This minibinder is designed against the SOS response-associated peptidase from Pseudomonas.

Target sequence: MCGRFVQAAAPGAYVKPLSLQGELFGEVSDTQIERYNVAPSTAVWVLTSEEGGARSQTLRWGWAPHWVKGGKPPAINARAETLWTSKYWSAARHHRLIVPADGWYEWVAAEGKQPYYIHATNQAPLFFAAVGLYPTQTRVEQNDDGFAIVTGAADAGLLNIHDRRPLVLPPAVATEWLDNATPTERIEEIAALSGLAADAFTWHQVGKPVGNVKNQGESLIEAST

Starting binder sequence: MSELSEEQLEATAKKLSSIIDALVEAGVSEEAEYHLNYISPEEFAAILANREEAEEYLEGLVLASSDGDEEEAERMRRIFRRFLQ

Here is the predicted structure of the unmutated complex.
Amino acid sequence: MCGRFVQAAAPGAYVKPLSLQGELFGEVSDTQIERYNVAPSTAVWVLTSEEGGARSQTLRWGWAPHWVKGGKPPAINARAETLWTSKYWSAARHHRLIVPADGWYEWVAAEGKQPYYIHATNQAPLFFAAVGLYPTQTRVEQNDDGFAIVTGAADAGLLNIHDRRPLVLPPAVATEWLDNATPTERIEEIAALSGLAADAFTWHQVGKPVGNVKNQGESLIEAST
Amino acid sequence: MSELSEEQLEATAKKLSSIIDALVEAGVSEEAEYHLNYISPEEFAAILANREEAEEYLEGLVLASSDGDEEEAERMRRIFRRFLQ
């Protein structure tokens, strides 16, 4: 599963590789975000689906349907295999967003829960596919707003993990994911087949301080010995 | 909000650790383990102070973690029932 990531660049740097159609609502700052340990329950900068384009906004990481009492604990990942049929996701599955990131962390249990930082081999931004509920031109902010990152089965070769990984989309495919006009059949196909494979990523060991969500700073992504 | 003694906090932390160990042994989703590692003993004790609130929280965790896998959901429910008795 994806439970920690890095979002340190400026919003404009994340938008640039995308070929967004229509209007981009909301502010797109040139100020670096500088978050090296993004955790669940925090507000995250995202690009949400919007009539006539996309919207730049912040949104809580974590979502639960209204019929879950208290909304707690909210889910932070959505399994691509069940997203389209699960009662849990019925209200959120048609509301798509992209979570830009520099990379994410994984803990390898076979190595005593050793944390690794994973990022693109070409150092390009990553675009996580996500679903949730959020403000739009016709929907005001609600208490149940939030998102979950779409996950798939981990590929052979990605840290030799046999569990889950985030669905990371190439920029053009991320734009399709955001587009309200993209047919449902194509969206389901994207979730099943269009993520970047393990050979798009490289990784290195990082220090165990990243395990504590209160630790922050660029040093968290530095390779450890 | 009632103040908890060191003994009460320690007992709550041990219960939380035992639940996490049982989930790991049962091969349940890492999402459940993540949420339980993130909650403080103080927060968990406050939840456990009311049986109805405890059952609601743990069912929410089942739903969030199992994501439609009914066999995993039922394994989690069995574990939680054992620790709520």

The structures here are computed models, and the effects on binding are estimates drawn from them; none has been tested in the lab.

The first mutant is S66A, at the end of the binder's helix 4. It is predicted to be helpful, and it becomes the new baseline. In the starting design, the backbone of S66 hydrogen-bonds to the target's R79. With alanine that bond is gone from the model and only a glancing contact remains, while D67 next door also loses its contact with R79. Binder residue Y57 does pick up the target's K72, but the contacts as a whole don't explain the gain.

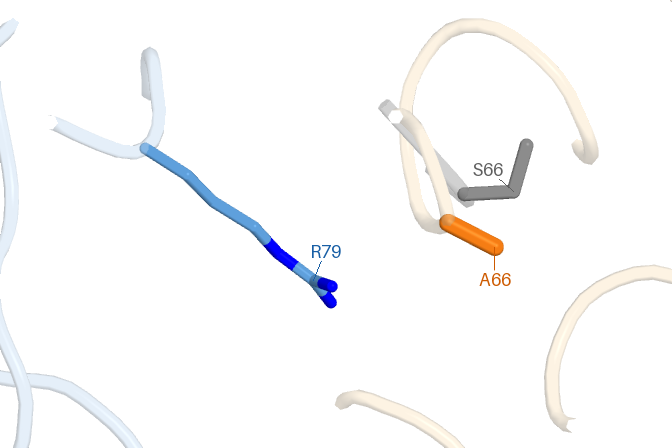
Close-up of S66A beside the target's R79, with the old side chain in gray, the new one in orange and the target in blue. Dashes in these pictures mark polar contacts in a single prediction; the description keeps to bonds found in a majority of the models.

Next come two substitutions together, Y38L + D67G. The pair is predicted to strengthen binding, so both are carried forward. Y38, on helix 2, gives up hydrogen bonds to S41 and to the backbone of P40, along with its contact with V213, and L38 has no lasting contact in their place. D67, in the loop after helix 4, loses its hydrogen bonds to T82 and S86, but G67 bonds to T82 through its backbone. The backbone of A66 also regains its hydrogen bond to R79. Perhaps the small, uncharged glycine lets this stretch sit closer to the target, but the two changes are never separated, so neither can take the credit.

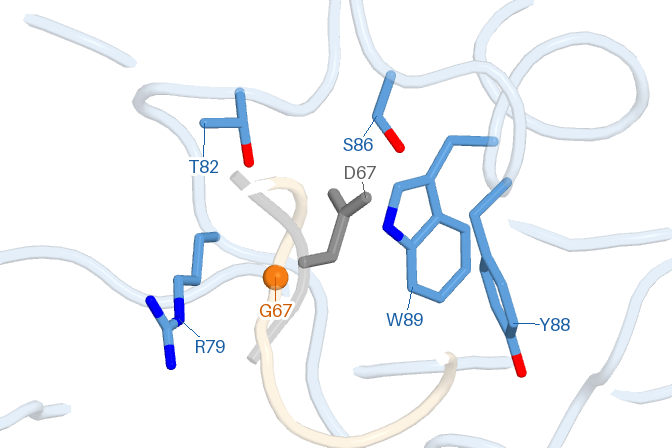
Close-up of D67G, with R79, T82, S86, Y88 and W89 of the target.

The next mutant, A64D, changes a helix 4 residue that lies against the target's A75. It is predicted to be strongly deleterious, and the baseline stays as it was. The model no longer gives a dependable bound arrangement, so there are no new contacts to read. A likely reason is that aspartate puts a negative charge where a small, nonpolar side chain had been resting against another alanine.

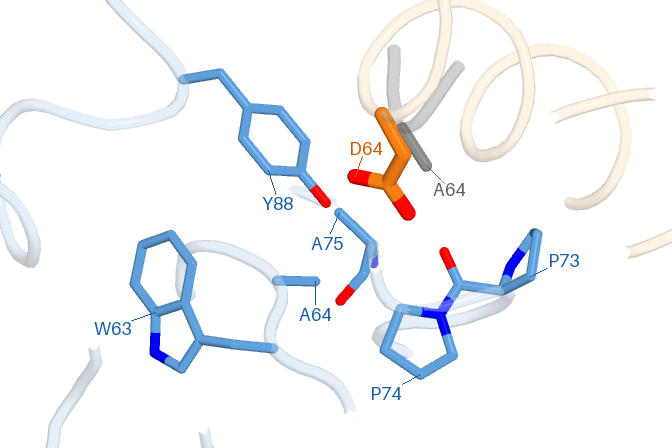
Close-up of A64D, laid onto the earlier design's pose, near W63, A64, P73, P74, A75 and Y88 of the target.

E72D follows, on helix 5, where the binder's E72 forms a salt bridge with the target's R79. This substitution is expected to hurt, and E72 is kept. Aspartate has the same charge and still forms the salt bridge in the model, so the contact list alone doesn't account for the loss. One possibility is that its shorter side chain reaches R79 less comfortably.

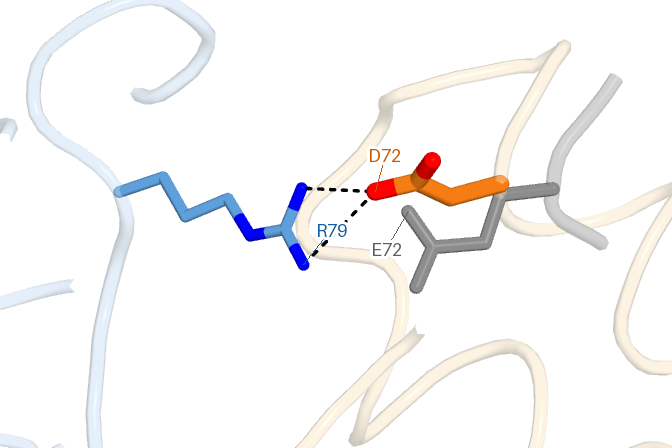
Close-up of E72D facing the target's R79.

L63Y + G68L is another double mutant, with one change on helix 4 and one in the loop beyond it. Together they are predicted to be severely harmful, and neither is kept. In the baseline, L63 nestles against W67 and Y88 of the target, while G68 only grazes T82 and S86. The mutant has no trustworthy bound pose. Both new side chains are larger than the ones they replace, so crowding is a reasonable guess, though the model can't say which of the two does the damage.

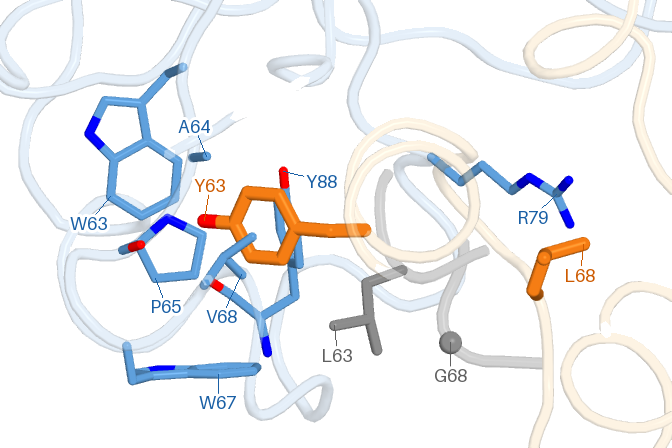
Close-up of L63Y and G68L, laid onto the earlier design's pose, near W63, A64, P65, W67, V68, R79 and Y88 of the target.

A64V returns to position 64, this time with a side chain that is nonpolar but larger than alanine. It is predicted to weaken binding, so A64 remains. The valine keeps the contact with A75 and adds one with Y88, yet the extra contact brings no predicted benefit. Elsewhere, the binder's E30 loses its touch with M1. The likeliest reading is that the added bulk fits poorly in this spot.

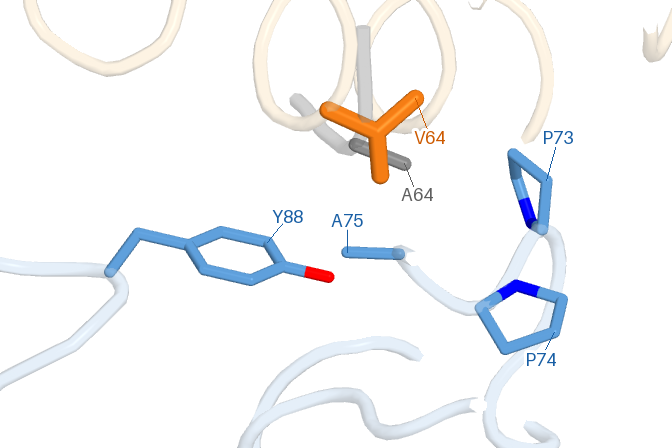
Close-up of A64V beside P73, P74, A75 and Y88 of the target.

G60A adds a single methyl group on helix 4, near the target's V68, K72 and P73. The substitution is predicted to be beneficial, and A60 joins the baseline. Its own contacts remain light, now reaching K69 as well. The larger change is on helix 2, where the binder's E31 gains a salt bridge with R79. A little extra nonpolar surface may suit position 60, but how it would lead to the new salt bridge is not clear from the model.

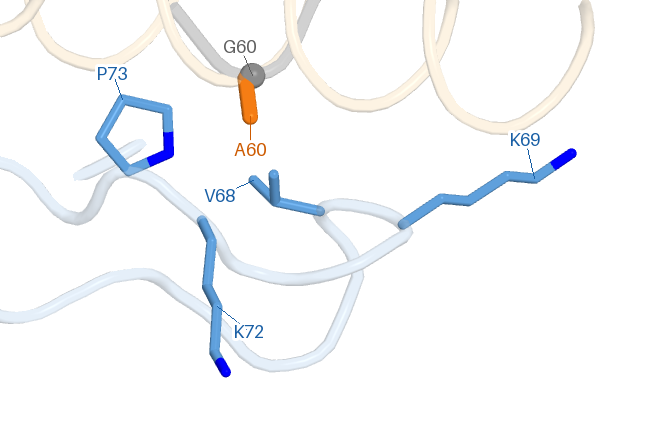
Close-up of G60A near V68, K69, K72 and P73 of the target.

The next mutant combines A13L + A22S + N37S, two changes on helix 1 and one on helix 2. The set is expected to help, and all three are carried forward. None of these positions has a lasting contact with the target, before or after. Around them, L38 settles against P40, while H35 loses its hydrogen bond to the backbone of P74. Those shifts are mixed and don't explain the improvement, and the three changes can't be told apart.

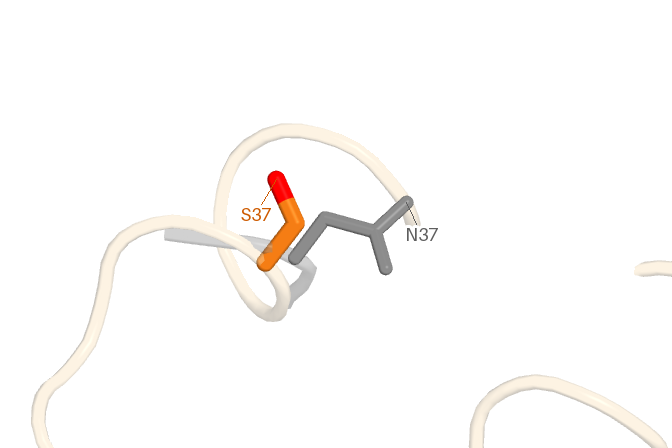
Close-up of N37S, where no target residue is close enough to be drawn.

H35W + D69S pairs a helix 2 residue with a loop residue. This mutant is predicted to be harmful, and the baseline is unchanged. On paper W35 does more than H35: it keeps P73 and I76, adds P40 and P74, and hydrogen-bonds to the backbone of P74. S69, meanwhile, loses the slight contact that D69 had with R79. The tryptophan may be too bulky here, or the lost negative charge near R79 may matter; the pair leaves that open.

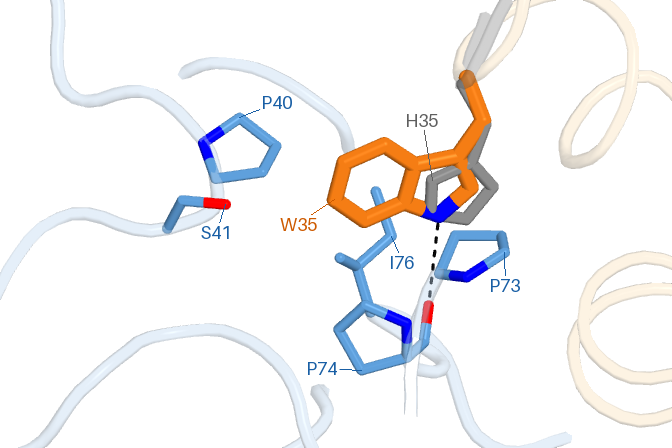
Close-up of H35W with P40, S41, P73, P74 and I76 of the target.

E30F + E31A swaps two neighboring acids on helix 2. The double mutant is predicted to weaken binding, and both glutamates stay. F30 finds the target's H162, where E30 had only brushed M1. A31 still lies against M1 but can no longer form the salt bridge that E31 makes with R79. Losing that charge pair is a plausible cause, though this mutant alone can't clear F30 of blame.

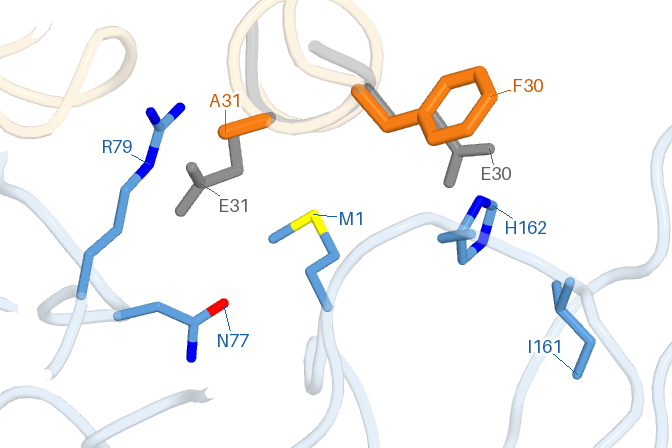
Close-up of E30F and E31A near M1, N77, R79, I161 and H162 of the target.

A66H puts a larger, polar side chain at the position where alanine replaced serine earlier. It is predicted to be neutral, and the baseline keeps A66. The hydrogen bond to R79 comes from the binder's backbone, and it is present with either residue. That probably explains why the side chain makes so little difference here.

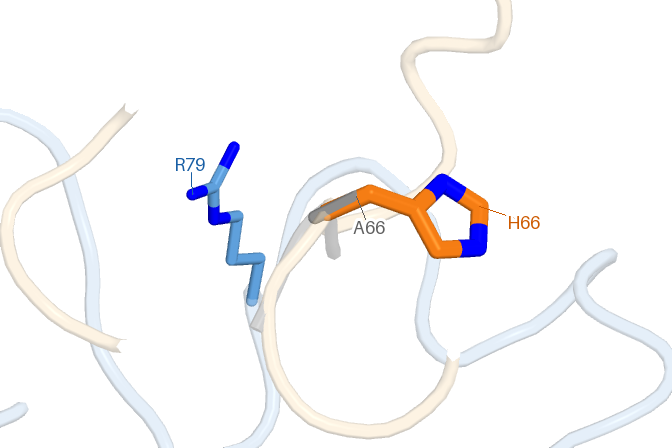
Close-up of A66H beside the target's R79.

A64G tests position 64 in the other direction, removing the alanine's methyl group. The substitution is predicted to be deleterious, so A64 is retained. The contact with A75 thins to a light touch, shared with N77 and Y88. H35 recovers its hydrogen bond to the backbone of P74, but that doesn't make up the difference. Glycine is probably too small to fill the space that alanine fills.

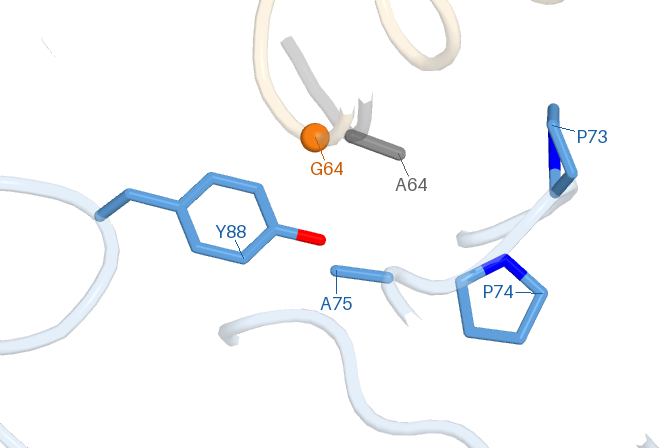
Close-up of A64G near P73, P74, A75 and Y88 of the target.

Y57E replaces a helix 4 aromatic that lies against the target's K72 and P73. It is predicted to be highly damaging, and Y57 stays in place. The model offers no reliable bound pose for this mutant. Glutamate could in principle attract a lysine, but it lacks the broad aromatic face that tyrosine offers to both residues, and that is the likely loss.

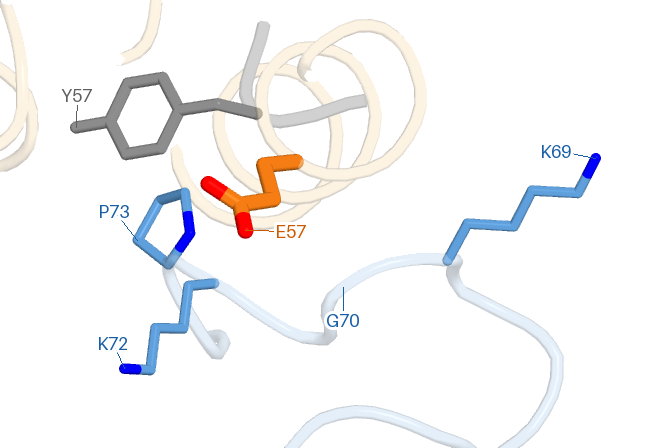
Close-up of Y57E, laid onto the earlier design's pose, near K69, G70, K72 and P73 of the target.

S29E + E56N + E72A spreads its changes over a loop, helix 4 and helix 5. The triple mutant is expected to hurt badly, and none of it is kept. A72 can't form the salt bridge that E72 makes with R79, and N56 has a weaker hold on K69 than E56 does. E29 has no lasting contact. The whole binder also shifts, and Y34 loses its contacts with G3 and R4. Removing two negative charges that face a basic target surface is a sensible suspect, but the individual shares are unknown.

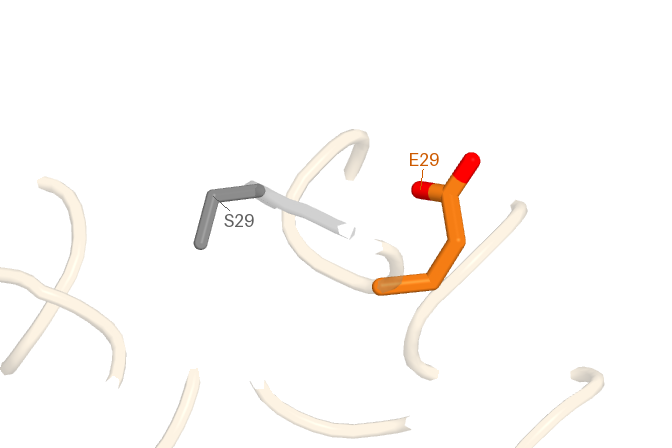
Close-up of S29E, with the old binder laid onto the new pose and no target residue close enough to be drawn.

A64L brings a still larger nonpolar side chain to position 64. It is predicted to be severely deleterious, and the baseline again keeps alanine. No dependable bound arrangement comes out of the model. Since valine is also predicted to hurt, though less, the simplest inference is that this site has little room beyond a methyl group.

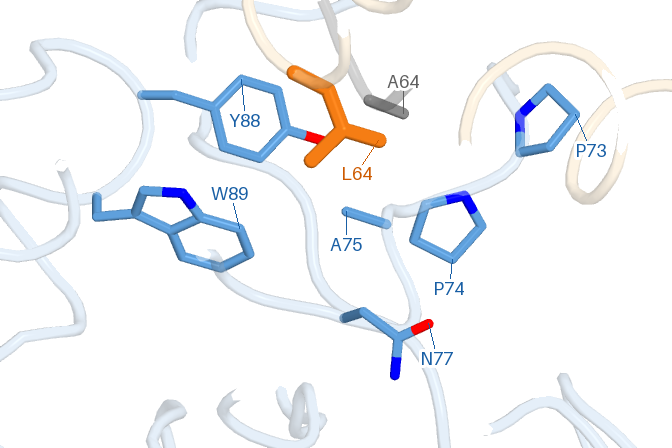
Close-up of A64L near P73, P74, A75, N77, Y88 and W89 of the target.

L61A trims a helix 4 leucine that sits against the target's P73. The mutant is predicted to bind far more weakly, so L61 is kept. A61 still meets P73, and there are even gains: H35 bonds to the backbone of P74, and E56 forms a salt bridge with K69. Against that, Y34 loses G3 and R4. Alanine offers much less nonpolar surface than leucine, which probably costs more than the new polar contacts return.

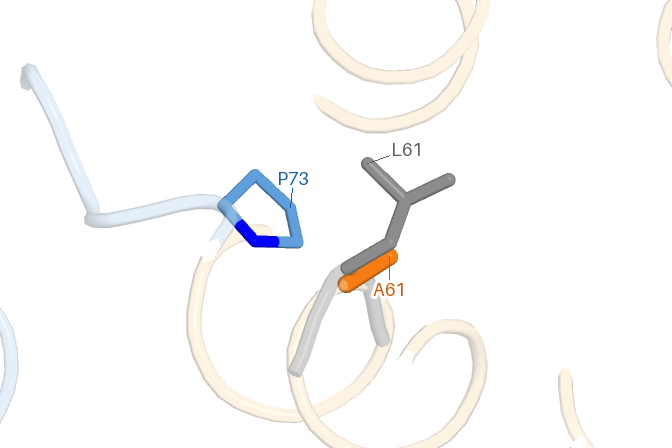
Close-up of L61A beside the target's P73.

E56P + A60L + L61I rebuilds a short stretch of helix 4. The combination is predicted to be strongly harmful, and the baseline doesn't change. P56 drops the contact with K69, L60 now leans on V68, and I61 stays against P73. D69 gains a salt bridge with R79, but Y34 again loses G3 and R4. Proline tends to disrupt helices, so E56P is an obvious suspect, though nothing here isolates it.

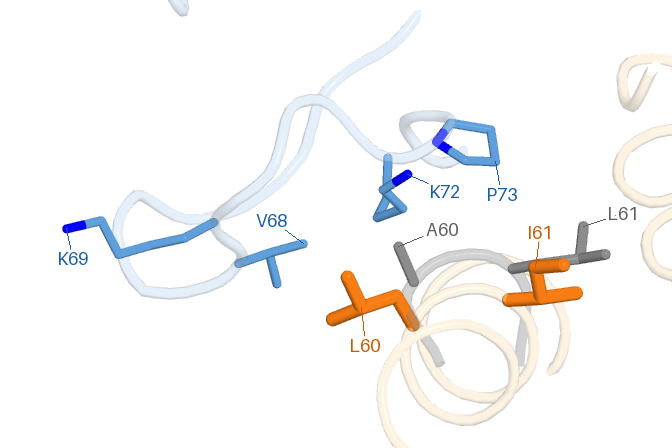
Close-up of A60L and L61I with V68, K69, K72 and P73 of the target.

E31F changes only position 31, replacing the acid with a large aromatic. It is predicted to be harmful, and E31 stays. F31 keeps M1 and adds I76, but the salt bridge with R79 is gone. L38 also loses P40, and Y57 loses K72. The extra nonpolar contact apparently doesn't repay the lost charge pairing.

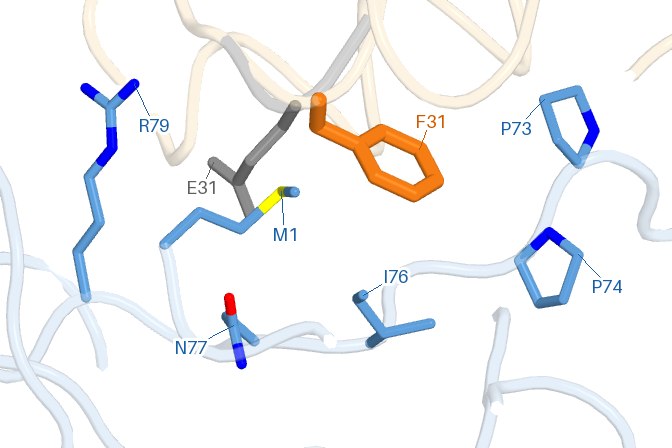
Close-up of E31F near M1, P73, P74, I76, N77 and R79 of the target.

The overall best is therefore the baseline set by A13L + A22S + N37S, which also carries S66A, Y38L, D67G and G60A. It is predicted to bind far better than the starting design.

Final binder sequence: MSELSEEQLEATLKKLSSIIDSLVEAGVSEEAEYHLSLISPEEFAAILANREEAEEYLEALVLASAGGDEEEAERMRRIFRRFLQ

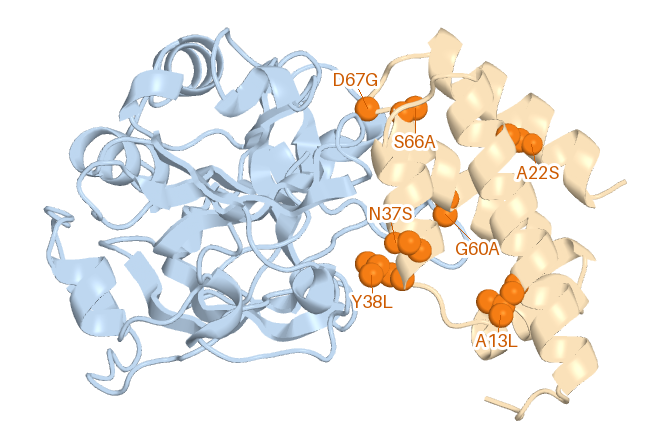
The whole final complex, with the target in pale blue, the binder in pale orange and the side chains that differ from the start as orange spheres.

The predictions favor a binder that meets this target with a nonpolar helix face edged by acids. On helix 4, Y57 and L61 cover the area around P73, and both look hard to replace: position 57 wants an aromatic rather than an acid, and position 61 wants more bulk than alanine. Position 64 wants alanine itself, since glycine, valine, leucine and aspartate are all predicted to be worse. L63 fits against W67 and Y88, and swapping it for tyrosine is risky, though that was only tried alongside G68L.

R79 calls for negative charge. Glutamate is the best choice tried at both 31 and 72, and even aspartate is predicted to be a step down at 72. E33, which pairs with K113, and Y34, which reaches M1, G3, R4, P40 and I76, were never varied, so their importance is only suggested by their contacts. E56 near K69 is probably worth keeping, but it was changed only in combinations.

Where helix 4 ends, the backbone does the work, bonding to R79 from S65 and A66 and to T82 from G67. The side chain at 66 seems to matter little, as alanine and histidine come out alike. What to avoid is bulk or charge at 64, loss of the acids facing R79, and the assumption that more contacts mean better binding: V64, W35 and F31 all add contacts in mutants that are predicted to be worse.